Nanobody substitutions against a CGGC domain-containing protein

The target was a CGGC domain-containing protein from Bacillota.

Target sequence: MANVLIVACNKIRDISCIACLKCFKAAQLKEGEFARYDSVQIAGLSGCGDCPGLVMPKVGLVMEMADYLLQDVDAIHLATCMVRAKNTAACPIDLNDIKAKLEAKYGKPVVIGTHNY

Starting nanobody, numbered sequentially rather than by an antibody scheme: QLQLVESGGGLVQAGGSLRLSCTASGFRRDMGWFRQGPGKEREFVASIFNSVKYEYYADSVKGRFTISRDNAKNTLYLQMNSLKSEDTAVYYCATNRLARYNIRKPEYMKYWGKGTRVTVSS

Here is the predicted structure of the unmutated complex.
């Protein structure tokens, strides 16, 4: 059972992926970037921390809460809506940079993407 | 409550191979191998996040060592090939229950085995 944290764009997630339904459905059906897992559970859904992006401190708070609740987090997914935010909201976040920083800090795999477009 | 027991260490000639085992009672979290050479600090060797099929190696062992886990036996393995004299150390398996702490960093590991000695003769 892979326990995944999803990080979504606060600005456009309710424009492109209403109520994150595409992310939850993709996880349920093991589609998109979740197809890599034998089984997957969404352990949490977090925002990007709003513009210009506070992903690192936001994920820090998420990991502290996960530890308090004894919730495993095995991988982090930067949701498809964050990928789209560059074009639809002029998002300044560099997803490759954030992936590298999160991987370095937590020693966990970080995947860019969730569902297919 | 969590107990880690390493085994499989010994004396081996350079170029040889060893397979280390670590048995974990009640363990379900991701694990790592660490080592401490003579007069040195503990250092990271390899880690595995088996639920997401993710393995990570220190540069000094990449291509020579393979980490794996048998979930049915609650056993972590380290296959060590092409051993060098620099690989001489006490090898430890270790883990942390906390998601916020990087399992690649020995300063964050909370649960340690007693270690198994590996000596590589030239």

All structures and binding changes came from a model's assessment of each variant, and none was measured.

Step 1 combined D to N at position 30, in CDR1, with Y to S at position 101, in CDR3, and seemed to enhance predicted affinity. Binder D30 had placed a negative charge near target D74, whereas N30 made no lasting contact. Position 101 only grazed the target in either form. Binder R29 gained a salt bridge to target D74, and binder A99 a backbone hydrogen bond to target K108. Relief of charge repulsion was a plausible cause, though neither substitution was tested alone. Both entered the incumbent, the best design so far.

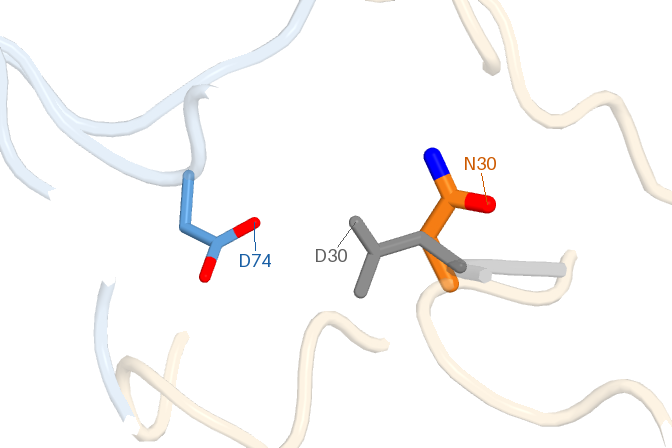
D to N at position 30 beside target D74, with the old side chain gray, the new one orange and the target blue. The close-ups each come from a single predicted structure, whose polar contacts are dashed; the description keeps to bonds found in a majority of the models.

In step 2, grafting F to R at position 49, in CDR2, onto the incumbent left its modelled grip about the same. Arginine lay against target D74 as phenylalanine had and added a salt bridge to it, but also brought positive charge near target K108. Attraction and repulsion may have cancelled. The incumbent kept F49.

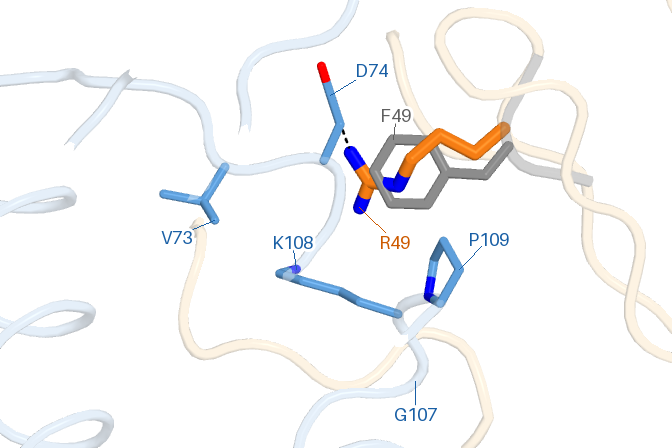
F to R at position 49, with target D74, K108 and P109.

Step 3, L to R at position 98 in CDR3, had little effect on predicted affinity. Either side chain rested against target D67, and the arginine formed no salt bridge there despite the opposite charges. Binder R100 picked up packing against target M63 and E64 without evident benefit. The incumbent kept L98.

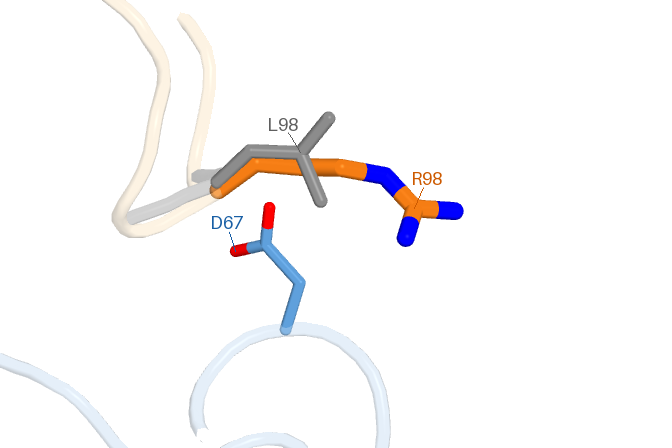
L to R at position 98, with target D67.

For step 4, R to S at position 100 in CDR3, the model expected binding to rise. Arginine had packed against D67, on a target helix, and formed a salt bridge with it. Serine traded these for a hydrogen bond to the same residue while preserving the backbone bond. A short polar side chain may have satisfied the carboxylate without the cost of ordering a long, flexible one. S100 was carried forward.

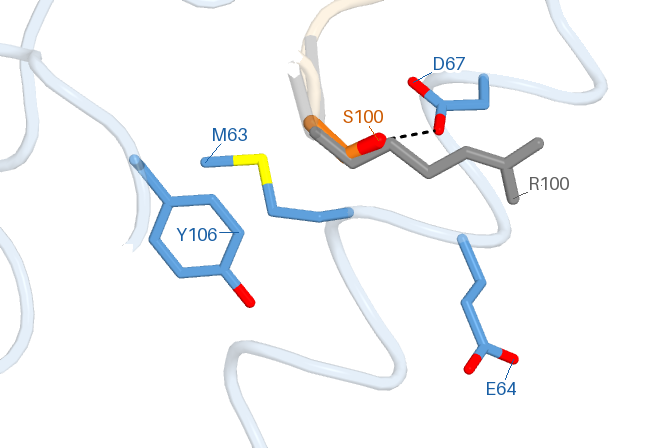
R to S at position 100, with target M63, E64, D67 and Y106.

In step 5, computed binding strength for A to H at position 99, in CDR3, was far lower than for the incumbent. Alanine had nestled against target V73 while making backbone hydrogen bonds to target D67 and K108. The histidine variant could not be placed reliably on the target, suggesting that a ring did not fit where the backbone approached so closely. It was dropped.

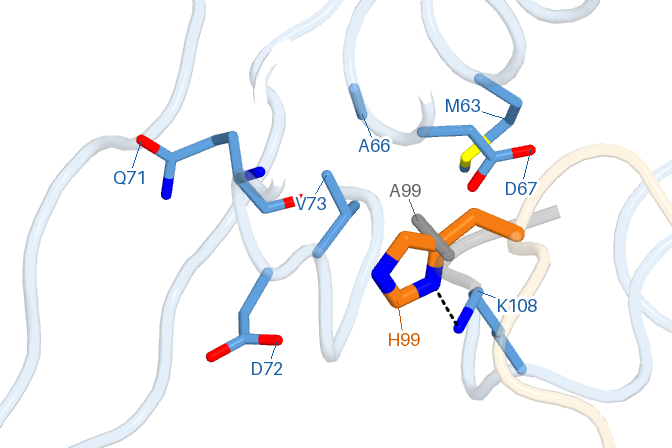
A to H at position 99, with target A66, D67, V73 and K108.

With step 6, S to I at position 100, the incumbent was predicted to remain much the better binder. Serine had hydrogen bonded to target D67, and the variant gave no trustworthy complex. Isoleucine's branched, nonpolar side chain could not offer that carboxylate a polar partner, as both serine and arginine had, which may explain the loss. The binder kept S100.

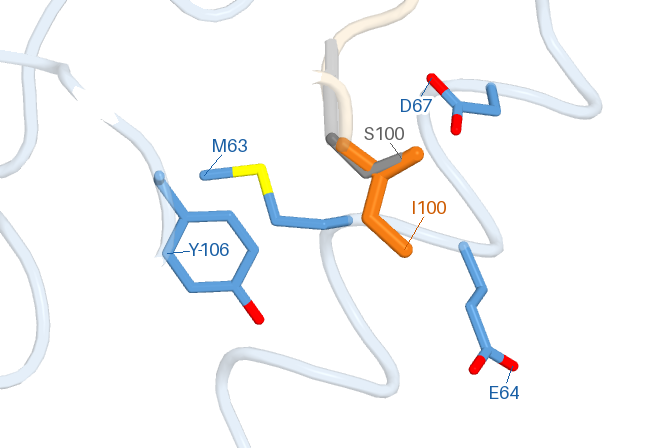
S to I at position 100, with target M63, E64, D67 and Y106.

Step 7, S to M at position 51 in CDR2, seemed to leave predicted affinity intact. A hydrogen bond to target D74 gave way to packing against target M1 and A2. Binder F49 gained contact with target G107, while binder V52 lost target A2 and binder N102 lost its bond to the target G107 backbone. The exchange appeared roughly even, and the incumbent kept S51.

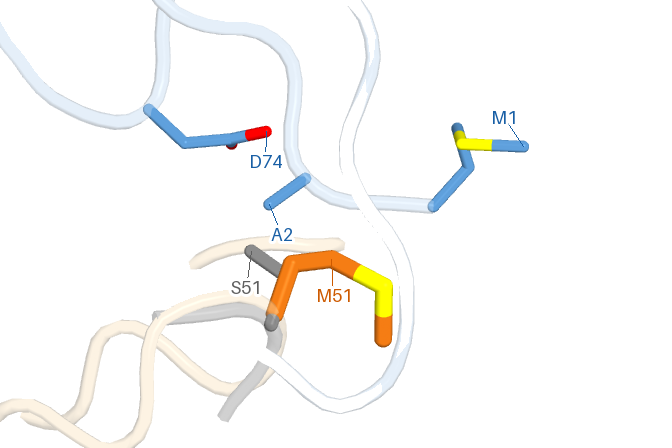
S to M at position 51, with target M1, A2 and D74.

In step 8, introducing I to F at position 103, in CDR3, improved the incumbent's modelled grip. Isoleucine had only brushed target Y106 and G107, and phenylalanine brushed Y106 alone. Binder N102 also lost its hydrogen bond to the target G107 backbone, so the contacts did not explain the gain. F103 joined the incumbent.

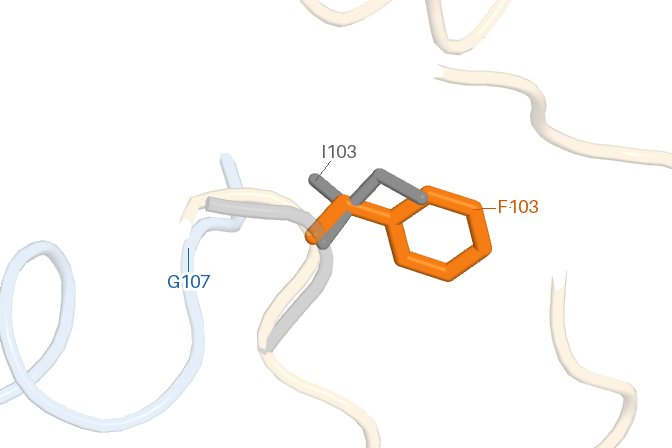
I to F at position 103, with target G107.

Step 9 paired L to R at position 98 with M to I at position 109, both in CDR3, and severely compromised predicted affinity. Binder position 98 still leaned on target D67, and binder position 109 had no steady contact before or after, but binder F49 came away from target D74. The isoleucine may have disturbed the loop's shape, since R98 had been tolerated in step 3, but that was on an earlier incumbent and the cause stayed unresolved. Neither was kept.

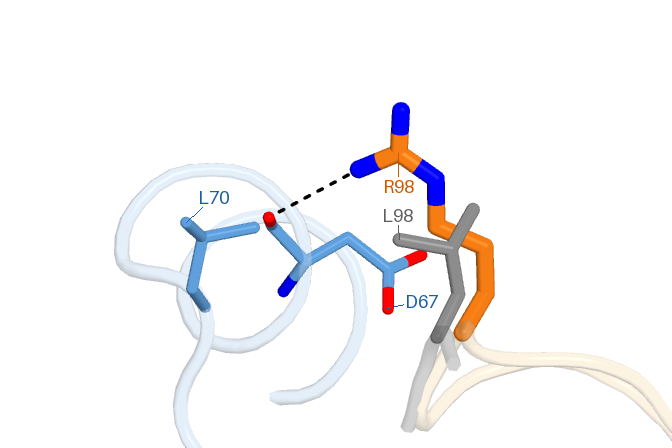
L to R at position 98, with target D67 and L70.

For step 10, K to G at position 53 in CDR2 together with A to H at position 99, the model expected binding to fall steeply. No dependable arrangement of the complex emerged. Glycine removed the side chain that had formed a salt bridge with target D38, and histidine replaced the small residue against target V73. Histidine alone had been enough for a large loss in step 5, so the glycine's share was unknown. The incumbent stood.

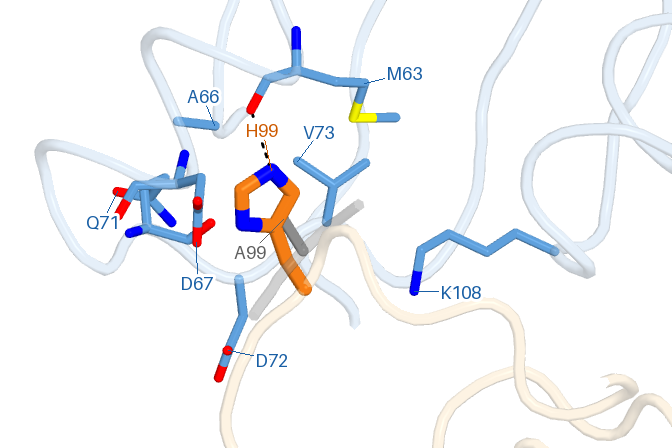
A to H at position 99, with target D67, Q71, V73 and K108.

In step 11, predicted binding for F to V at position 103 was far weaker than for the incumbent. Valine skimmed target Y106 and G107, where phenylalanine had skimmed Y106, a difference too small to account for the result. Since phenylalanine had also outranked isoleucine, an aromatic ring may have supported the CDR3 conformation better than a beta-branched side chain. The binder kept F103.

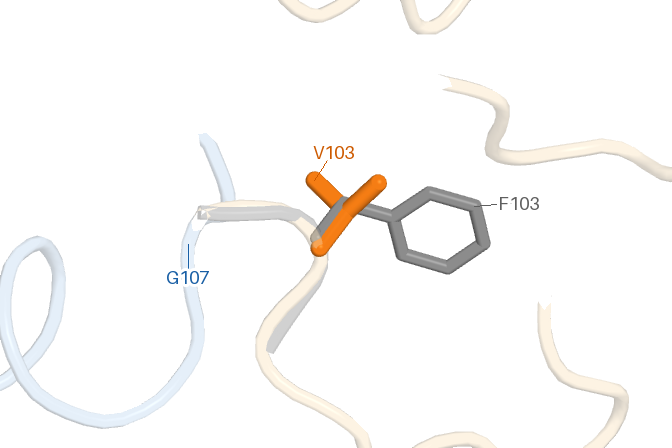
F to V at position 103, with target G107.

With step 12, R to F at position 104 in CDR3, the incumbent was expected to stay the better binder. Both side chains lay against target G107. Binder V52 and K53 gained hydrogen bonds to target R36, while binder F49 lost its packing against target D74. These changes in another loop hinted that the nanobody had settled into a less favorable position. The binder kept R104.

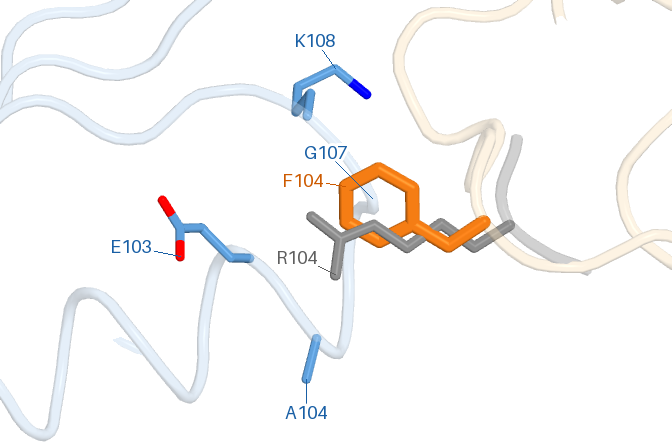
R to F at position 104, with target E103, A104, G107 and K108.

Step 13, F to K at position 49, seemed to diminish predicted affinity greatly. In this incumbent the ring spread across target D74, K108 and P109. Lysine retained only the packing against K108, with like charges now close together. Unlike arginine in step 2, it made no offsetting salt bridge to target D74, which may be why the two basic residues fared differently. It was not adopted.

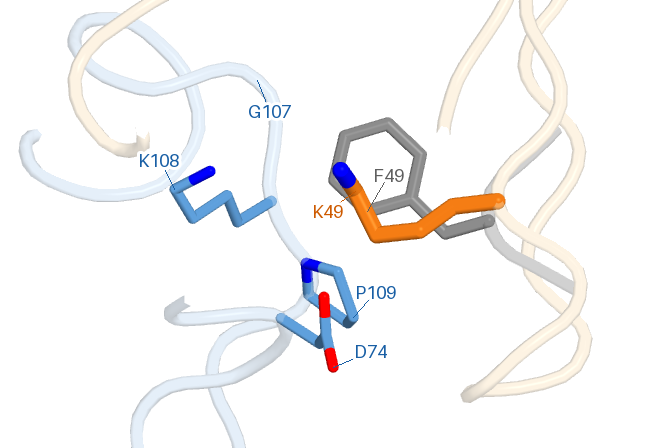
F to K at position 49, with target D74, G107, K108 and P109.

In step 14, grafting N to Q at position 102, in CDR3, onto the incumbent sharply loosened its modelled grip. Asparagine had hydrogen bonded to the backbone of target A104 and K105 and packed against target K105 and Y106, at the end of a helix. With glutamine the model found no convincing binding mode. The extra methylene probably carried the same amide out of register with that backbone. The binder kept N102.

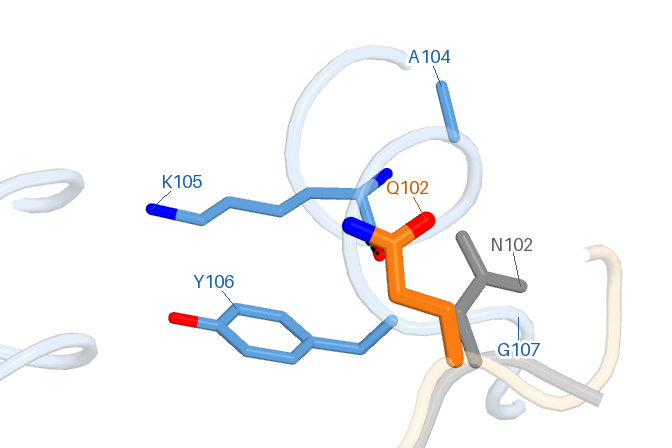
N to Q at position 102, with target A104, K105, Y106 and G107.

Step 15 joined K to N at position 53 with A to Y at position 99 and heavily compromised predicted affinity. The complex was too uncertain for contacts to be read. Neutral asparagine could not reproduce the salt bridge to target D38, and tyrosine was probably too large for alanine's place beside target V73, but their effects could not be separated. Both were discarded.

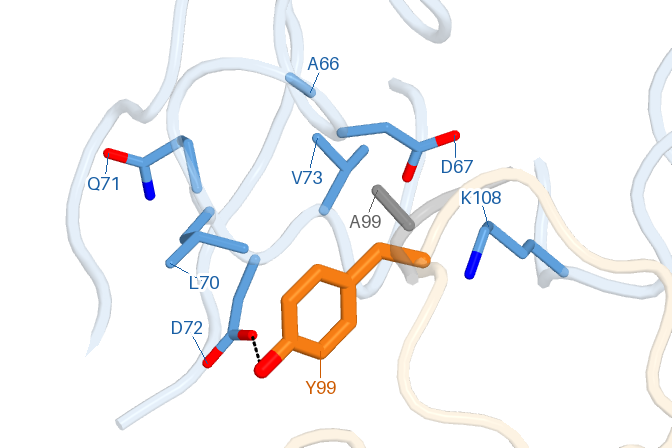
A to Y at position 99, with target A66, D67, L70 and V73.

For step 16, R to N at position 29 in CDR1 together with F to K at position 49, the model expected binding to fall. Binder R29 had formed salt bridges with target D72 and D74, packed against D72 and bonded to the target M1 backbone. Asparagine offered only a hydrogen bond to target D74. Binder K49 lacked the ring's contact with D74 and again sat near the like charge of target K108, though it packed against both K108 and P109. The loss was milder than with the lysine alone, so no penalty could be assigned to N29. Neither was kept.

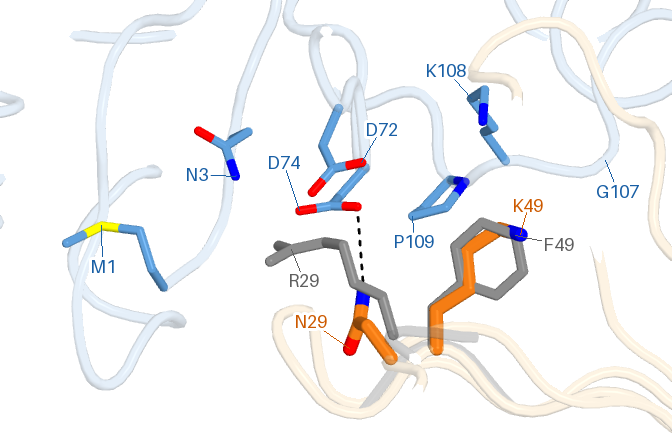
R to N at position 29 and F to K at position 49, with target M1, D72, D74, K108 and P109.

In step 17, computed binding strength for A to I at position 99 was far below the incumbent's. Isoleucine preserved the backbone bonds to target D67 and K108 and extended the packing from target V73 to A66, L70, Q71 and D72. However, binder R29 lost its bond to target M1, and binder F49 lost contact with target D74. The added bulk may have wedged the partners apart elsewhere, so that more contact meant a poorer fit. The binder kept A99.

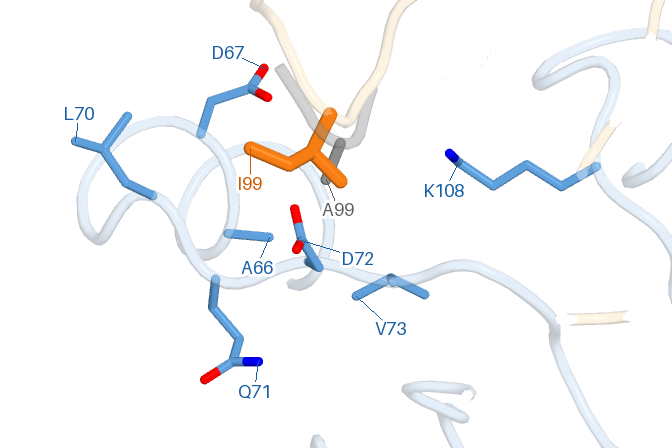
A to I at position 99, with target A66, L70, Q71, D72 and V73.

With step 18, S to A at position 51, the incumbent was predicted to be about matched as a binder. Alanine gave up the hydrogen bond to target D74 and made only glancing contact with target M1, A2, Y37 and D74. Together with step 7, this suggested that the serine hydroxyl contributed little. The incumbent was unchanged.

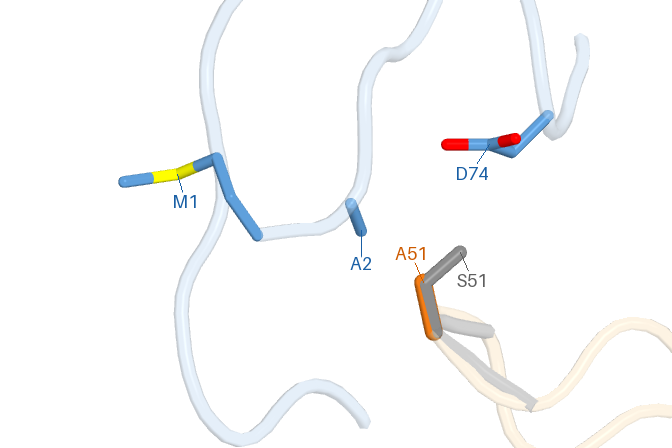
S to A at position 51, with target M1, A2 and D74.

Step 19, L to M at position 98, appeared to leave predicted affinity where it was. Methionine kept leucine's packing against target D67 and also reached target L70. As with arginine in step 3, another long side chain seemed able to supply the same contact. The incumbent kept L98.

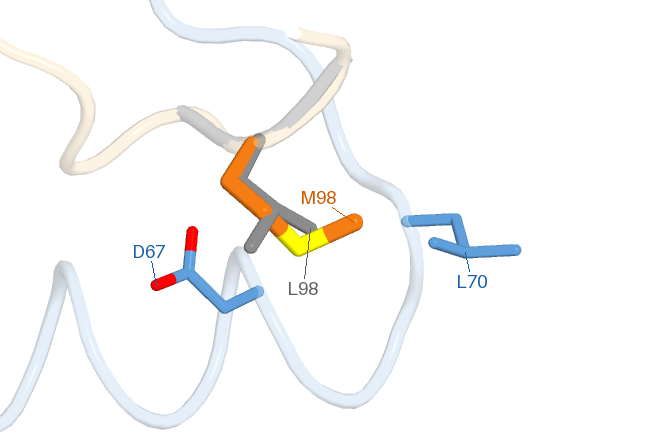
L to M at position 98, with target D67 and L70.

The best design overall was the incumbent from step 8, carrying D to N at position 30, R to S at position 100, Y to S at position 101 and I to F at position 103. It was predicted to bind far better than the start, with a confidently modelled interface.

Final sequence: QLQLVESGGGLVQAGGSLRLSCTASGFRRNMGWFRQGPGKEREFVASIFNSVKYEYYADSVKGRFTISRDNAKNTLYLQMNSLKSEDTAVYYCATNRLASSNFRKPEYMKYWGKGTRVTVSS

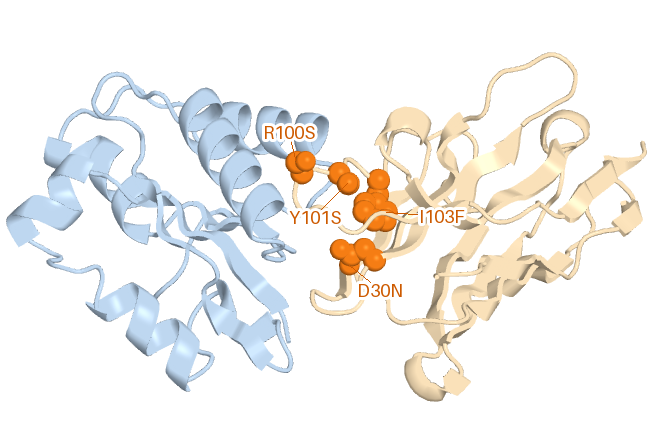
The whole final complex, with the target pale blue, the binder pale orange and the side chains that differ from the start as orange spheres.

The predictions favored a binder with small, closely fitted residues in CDR3: alanine at position 99 against target V73, with backbone bonds to target D67 and K108; serine at 100 bonding to target D67; and asparagine at 102 meeting the backbone of target A104 and K105. They also preferred phenylalanine at binder position 103, despite its scant contact, and arginine over phenylalanine at 104.

Around the target's acidic loops, the favored design used R29 against target D72 and D74, a neutral residue at position 30, F49 across target D74, K108 and P109, and K53 against target D38, although the separate worth of positions 29, 30 and 53 was not established. Binder V52 and Y54 added packing but were never varied, and positions 51 and 98 tolerated the single substitutions tried. The predictions argued against bulk at binder position 99, isoleucine at 100, a longer amide at 102, valine at 103 and a positive charge at 49 with no salt bridge to offset it.